Q: The target is a nucleotidyltransferase domain protein from Betaproteobacteria: MAWIDEAALCLTGKLPEGSRLIVFGSQARGDARLDSDVDLLVIEPEVSNRFAEMARISTLLGQKLIPADVVVLSAAAFERQKSIINTLAWRADREGSLHEFAA

The starting design is an 86-residue minibinder: SEERRRRLKKRVRRLAKLLEMAGGTLANEPERIRGQMPDYIRVAKGLKELIQELERIADPEIRRALEALEEMASALIRAFEAANRQ

The two are predicted to dock like this:
Amino acid sequence: MAWIDEAALCLTGKLPEGSRLIVFGSQARGDARLDSDVDLLVIEPEVSNRFAEMARISTLLGQKLIPADVVVLSAAAFERQKSIINTLAWRADREGSLHEFAA
Amino acid sequence: SEERRRRLKKRVRRLAKLLEMAGGTLANEPERIRGQMPDYIRVAKGLKELIQELERIADPEIRRALEALEEMASALIRAFEAANRQ
């Protein structure tokens, strides 16, 4: 999807080194419709204030009107939560596609 | 344009989710974020400013939704400020 590439480009150089971006939900399954949102999980090595980081990333994407739902987890939180059924981390781990991008 | 309008509607929904998350954290886990109240206030004020910027480019329907979000952000800022004084 063109806007997935736009999101990755928008966040290039704006995330801590070692961050990963996982696309999941309907976009990851390949059954997205024209008006489907994309779920983005940003995994960062450390996160001291999850609300502040989600707001920061959402503001960056929102200034370009990129329609993405963004969730931020620390690497430790992601590893812990991905084993808990029906959490976002669990769904992202099972359904998501890792996107590499330049930091 | 109509595509820009659709993307703006989705942005409104995402802003609402962010504000709801912050409000829920304050209501359910205030002790966890006690040392972070000033950061929550700063971020919520930034979101309010963004909402105000989007109001300037929105049609009347979307602007009304943004105005409701702005009221929510203002109430949330006051709630965090009150909690920070405790």
């Amino acid at each position: 999807m063109a806007w997935i590439d736009e999101a990755a480009l928008c966040l290039t150089g704006k995330l801590p080194e070692g961050s990963r971006l996982i696309v999941f939900g309907s976009q990851a399954r390949g059954d997205a419709r024209l008006d489907s949102d994309v779920d983005l999980l940003v995994i960062e090595p450390e996160v001291s204030n999850r609300f502040a980081e989600m707001a920061r990333i959402s503001t960056l994407l929102g200034q370009k009107l990129i329609p993405a739902d963004v969730v931020v987890l620390s690497a430790a939180a992601f590893e812990r939560q991905k084993s808990i059924i029906n959490t976002l981390a669990w769904r992202a781990d099972r359904e998501g596609s890792l996107h590499e991008f330049a930091a | 344009s109509e595509e820009r309008r659709r993307r703006l509607k989705k942005r409104v929904r995402r802003l609402a989710k962010l504000l709801e998350m912050a409000g829920g954290t304050l209501a359910n886990e205030p002790e966890r974020i006690r040392g972070q109240m000033p950061d929550y206030i700063r971020v919520a004020k930034g979101l309010k400013e963004l909402i105000q910027e989007l109001e300037r480019i929105a049609d009347p329907e979307i602007r009304r939704a943004l105005e409701a979000l702005e009221e929510m952000a203002s109430a949330l800022i006051r709630a965090f400020e009150a909690a920070n004084r405790q």

Where do they meet?

A: Binder helices 1 and 2 lie against a target helix bearing Phe51, Met54 and Ala55. Helix 1 also reaches target loops that offer nonpolar Leu65 and Pro67 and acidic Asp37 and Asp69. All structures and binding effects here are computed predictions, not laboratory measurements.

Q: What does changing binder Arg14 to Asn, in helix 1, do?

A: This variant is expected to be a stronger binder and becomes the parent, the design that further substitutions build on. Asn gives up the salt bridge to target Asp69, yet still rests against that residue and hydrogen-bonds to the Ala68 backbone. The charge pair appears dispensable here.

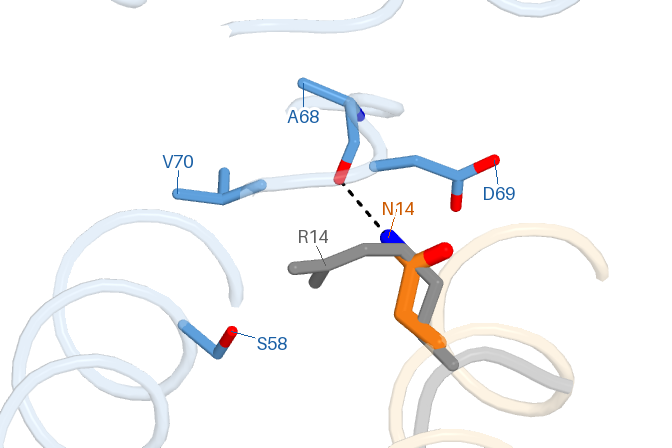
Arg14 to Asn, with the old side chain gray, the new one orange, and target Ser58, Ala68, Asp69 and Val70 blue. These views use one predicted model apiece and draw its polar contacts as dashes; some don't hold up in repeat predictions, and the text doesn't count them.

Q: And Leu18 to Val, a turn further along?

A: It is expected to be a weaker binder, so Leu stays. Leu contacts target Met54, whereas Val touches Phe51, Met54 and Ala55, and further contacts appear elsewhere. Those gains do not explain the result, though valine's poor fit to helices might.

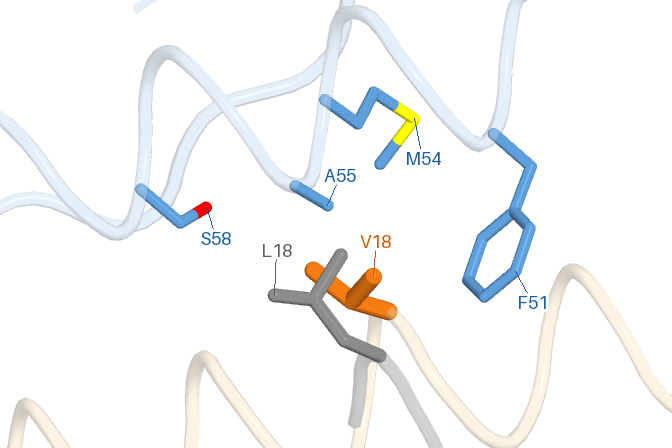
Leu18 to Val beside target Phe51, Met54, Ala55 and Ser58.

Q: What about Ala22 to Trp in the same helix?

A: A far weaker binder is expected. Ala sits against target Phe51, while the Trp variant cannot be placed reliably on the target. The likely inference is that a space suited to a methyl group cannot take an indole ring.

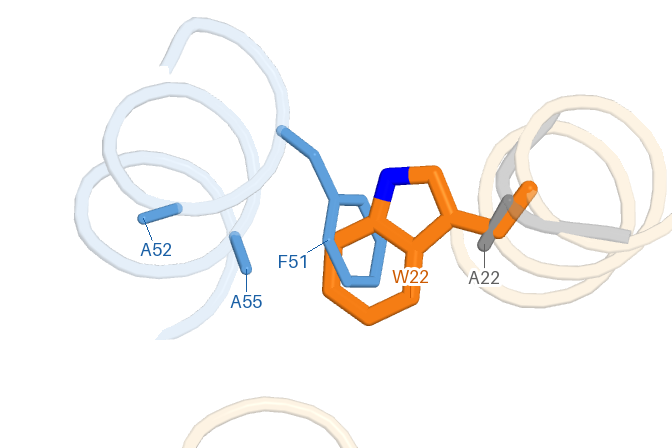
Ala22 to Trp, laid onto the parent's pose, with target Phe51, Ala52 and Ala55.

Q: How does Gln36 to Ser, in helix 2, fare?

A: Predicted binding is about the same, and the parent is kept. Gln hydrogen-bonds to the backbone of target Ser48; Ser bonds to Asn49 and the Ala52 backbone. The binder shifts, gaining loop contacts but losing some with target Met54 and Phe51, so the changes may cancel.

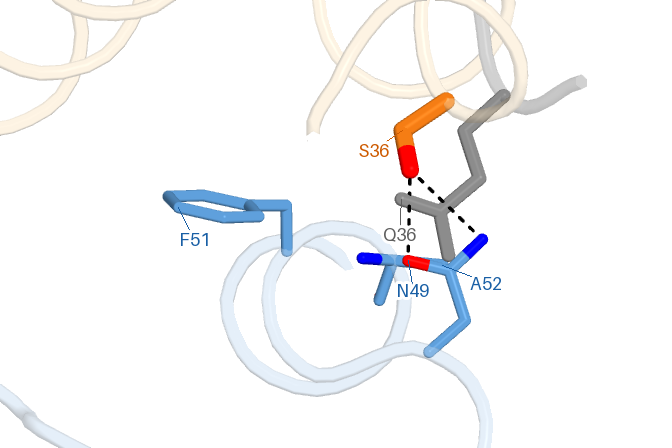
Gln36 to Ser, with the parent laid onto the new pose, near target Asn49, Phe51 and Ala52.

Q: Staying in helix 2, what about Val43 to Arg?

A: That variant is expected to be a far weaker binder. Val nestles against target Phe51 and Ala52, and with Arg no dependable binding arrangement emerges. A long, charged side chain probably suits this nonpolar patch poorly.

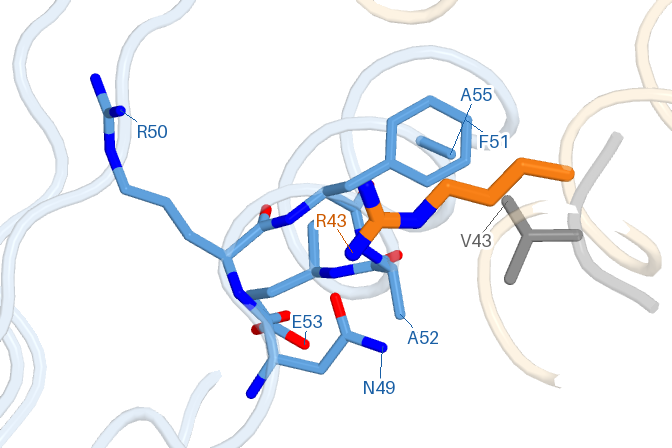
Val43 to Arg, laid onto the parent's pose, near target Phe51, Ala52 and Ala55.

Q: What follows from Arg13 to Tyr in helix 1?

A: Little change in binding is expected, and Arg stays. Its salt bridge to target Asp37 gives way to a glancing contact with Asp69, and binder Arg4 leaves target Leu65. That bridge seems to contribute little.

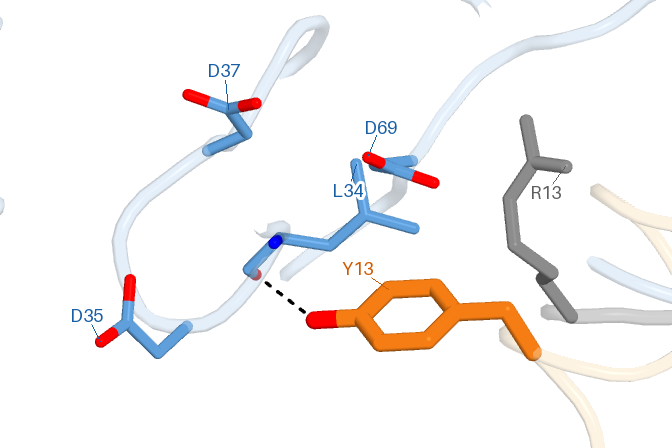
Arg13 to Tyr with target Leu34, Asp35, Asp37 and Asp69.

Q: And Met21 to Glu, also in helix 1?

A: This is expected to be a far weaker binder. Met lies against target Phe51 and Met54, whereas Glu forms a salt bridge with target Arg50 instead. The new charge pair apparently cannot repay the lost hydrophobic packing.

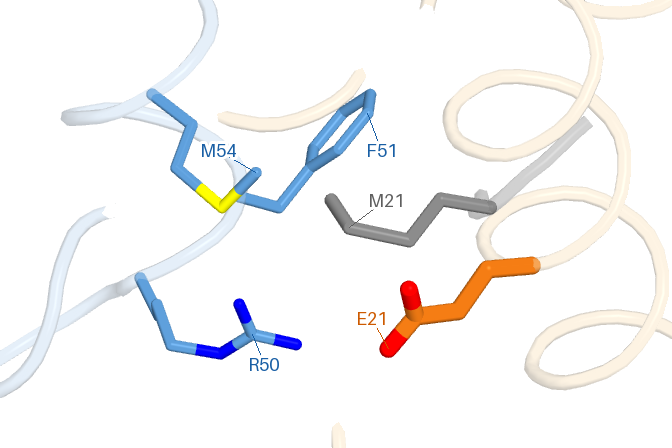
Met21 to Glu with target Arg50, Phe51 and Met54.

Q: What does the charge reversal Lys10 to Glu do in that helix?

A: The expectation is a far weaker binder. In the parent, Lys pairs with target Asp37, hydrogen-bonds to the Ser36 backbone and touches Pro67. The Glu variant has no trustworthy placement, plausibly because the acidic loop repels it.

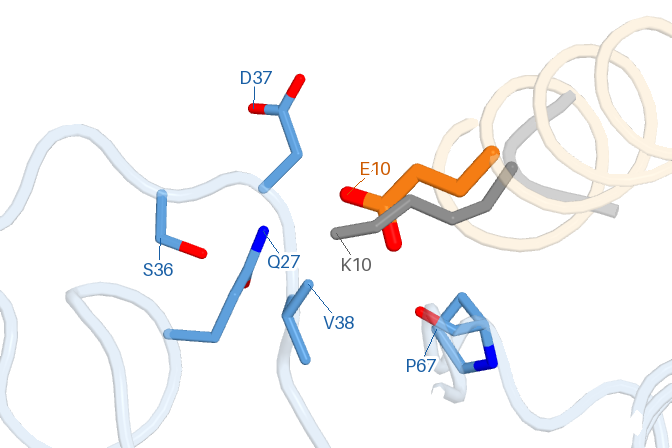
Lys10 to Glu near target Ser36, Asp37 and Pro67.

Q: Back at position 14, what about Asn14 to Tyr?

A: It is expected to bind about as well, so Asn remains. Tyr exchanges the backbone hydrogen bond at target Ala68 for one at Val70 and lies against Ser58, Asp69 and Val70. Neutral side chains of quite different sizes seem acceptable, perhaps because both reach the target backbone.

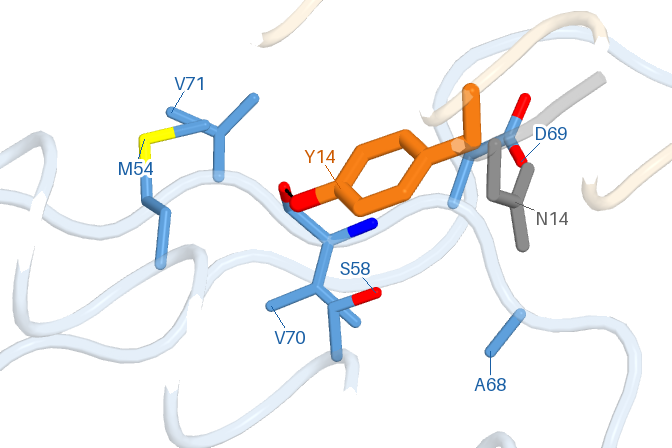
Asn14 to Tyr near target Ser58, Ala68, Asp69 and Val70.

Q: How does Arg11 to Ala, in helix 1, compare?

A: The variant is expected to be a stronger binder and becomes the parent. Arg touches target Gly62, while Ala makes no lasting contact. Binder Leu8 now meets target Leu65, binder Leu50 reaches Gly62, and binder Leu18 moves from Met54 to Phe51, although helix 2 loses some contacts. Removing a bulky side chain may let the neighboring leucines settle closer.

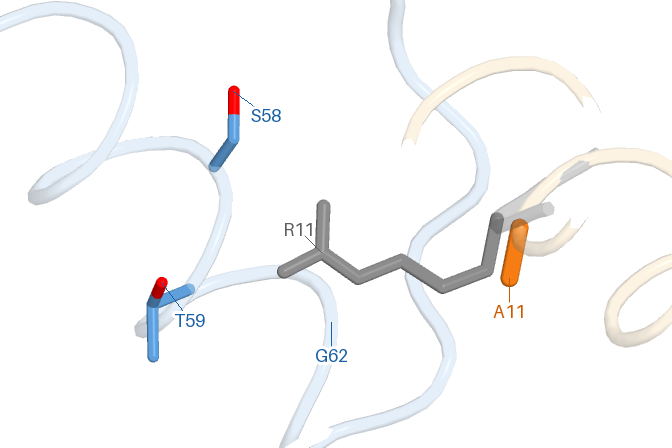
Arg11 to Ala opposite target Ser58, Thr59 and Gly62.

Q: What about nearby Leu8 to Arg?

A: A far weaker binder is expected. Leu packs against target Leu65, which Arg only grazes, and binder Leu18 slips from target Phe51 back to Met54. This suggests that the contact between the two leucines matters.

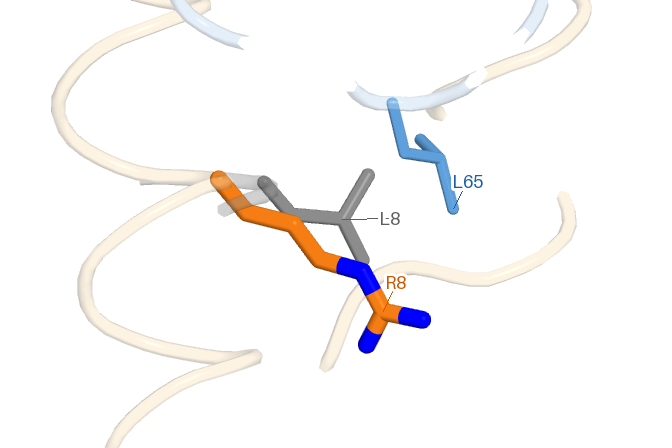
Leu8 to Arg beside target Leu65.

Q: And Lys17 to Asn, further along helix 1?

A: Predicted binding is essentially unchanged, and Lys is retained. Asn loses the salt bridge to target Asp69 and finds no steady replacement. That bridge may be worth little, as is common where water competes for the charges.

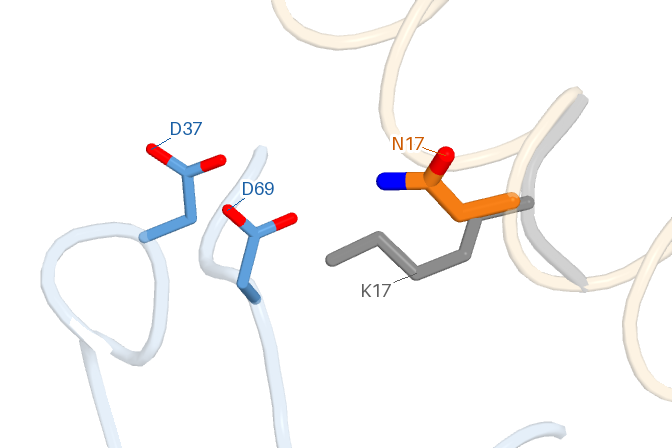
Lys17 to Asn with target Asp37 and Asp69.

Q: What happens with Ala44 to Leu in helix 2?

A: It is expected to be a stronger binder and is carried forward as the parent. Neither side chain consistently touches the target. Elsewhere, binder Asn14 gains contact with target Asp69, and binder Gln36 with target Asn49 and the Ser48 backbone. The benefit may be indirect, perhaps through how the binder's helices sit, but the contacts do not settle this.

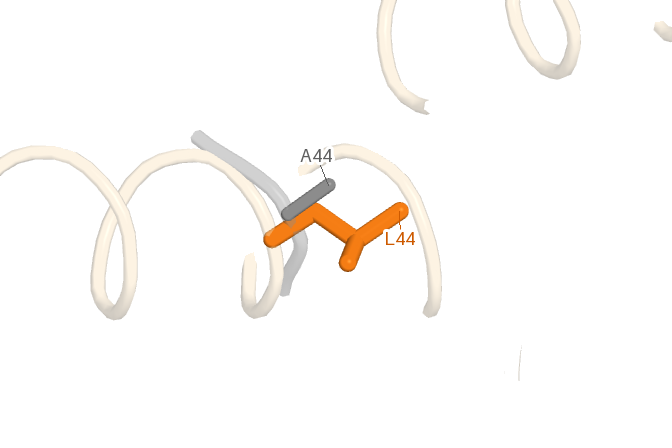
Ala44 to Leu, with no target residue close enough to draw.

Q: And Leu50 to Asn in the same helix?

A: That substitution is expected to give a weaker binder. Leu spans target Thr59, Gly62 and Gln63, whereas Asn merely brushes Thr59. A shorter, polar side chain probably covers this stretch of helix less well.

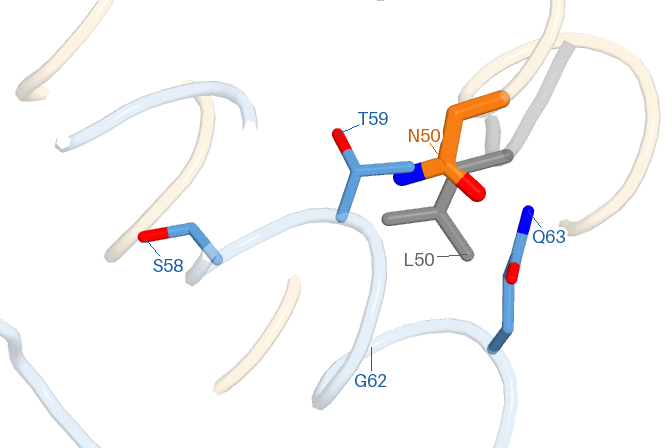
Leu50 to Asn with target Ser58, Thr59, Gly62 and Gln63.

Q: What does Leu8 to Glu do in helix 1?

A: The variant is expected to be a weaker binder, so Leu stays. Like Arg, Glu hardly engages target Leu65. Since both charges are disfavored, lost nonpolar packing is a likelier cause than the sign of the charge.

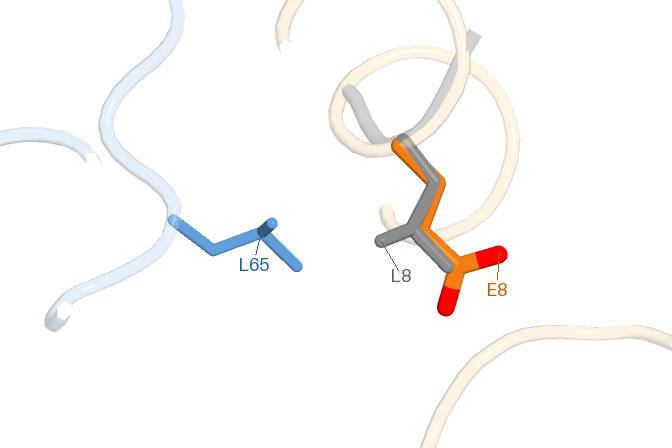
Leu8 to Glu beside target Leu65.

Q: How about its neighbor, Arg7 to Lys?

A: Comparable binding is expected, and the parent stands. Lys still lies against target Leu65 and Pro67 but lacks arginine's salt bridge to Glu6 and hydrogen bond to the Leu65 backbone. The shared packing seems to count for more than those polar links.

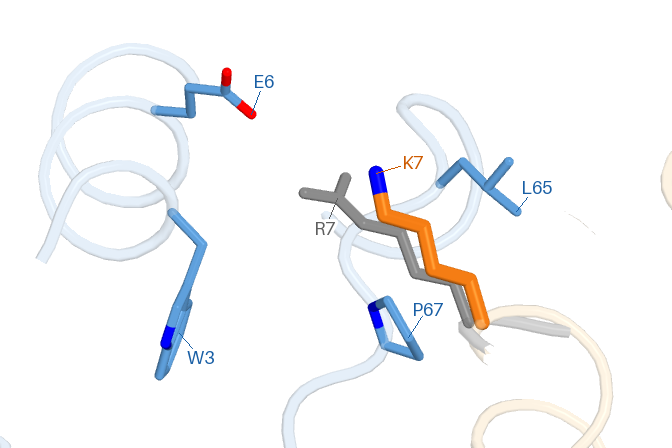
Arg7 to Lys with target Trp3, Glu6, Leu65 and Pro67.

Q: Which design comes out best overall?

A: The one combining Arg14 to Asn, Arg11 to Ala and Ala44 to Leu, which is expected to be a far stronger binder than the start and has a confidently predicted interface: SEERRRRLKKAVRNLAKLLEMAGGTLANEPERIRGQMPDYIRVLKGLKELIQELERIADPEIRRALEALEEMASALIRAFEAANRQ

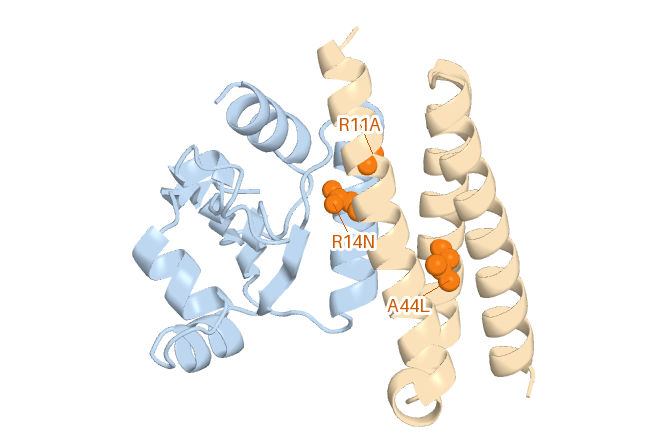
The final complex, with the target pale blue, the binder pale orange and side chains that differ from the start as orange spheres.

Q: So what does this target want from a binder?

A: The predictions favor nonpolar side chains of the right size. Around target Phe51, that means binder Leu18, Met21, a small Ala22 and Val43. Binder Leu8 covers target Leu65, and binder Leu50 covers the surface around Gly62. They also favor Lys10 facing the acidic loop, a neutral residue at 14 that hydrogen-bonds to the target backbone, Ala over Arg at 11, and Leu at 44, apparently as indirect support.

Binder positions 7, 13, 17 and 36 tolerate the substitutions tried, so a modelled salt bridge or hydrogen bond need not mark an essential residue. The predictions argue against charge at 8, 21 or 43, an acid at 10, bulk at 22, Val at 18 and a short polar side chain at 50.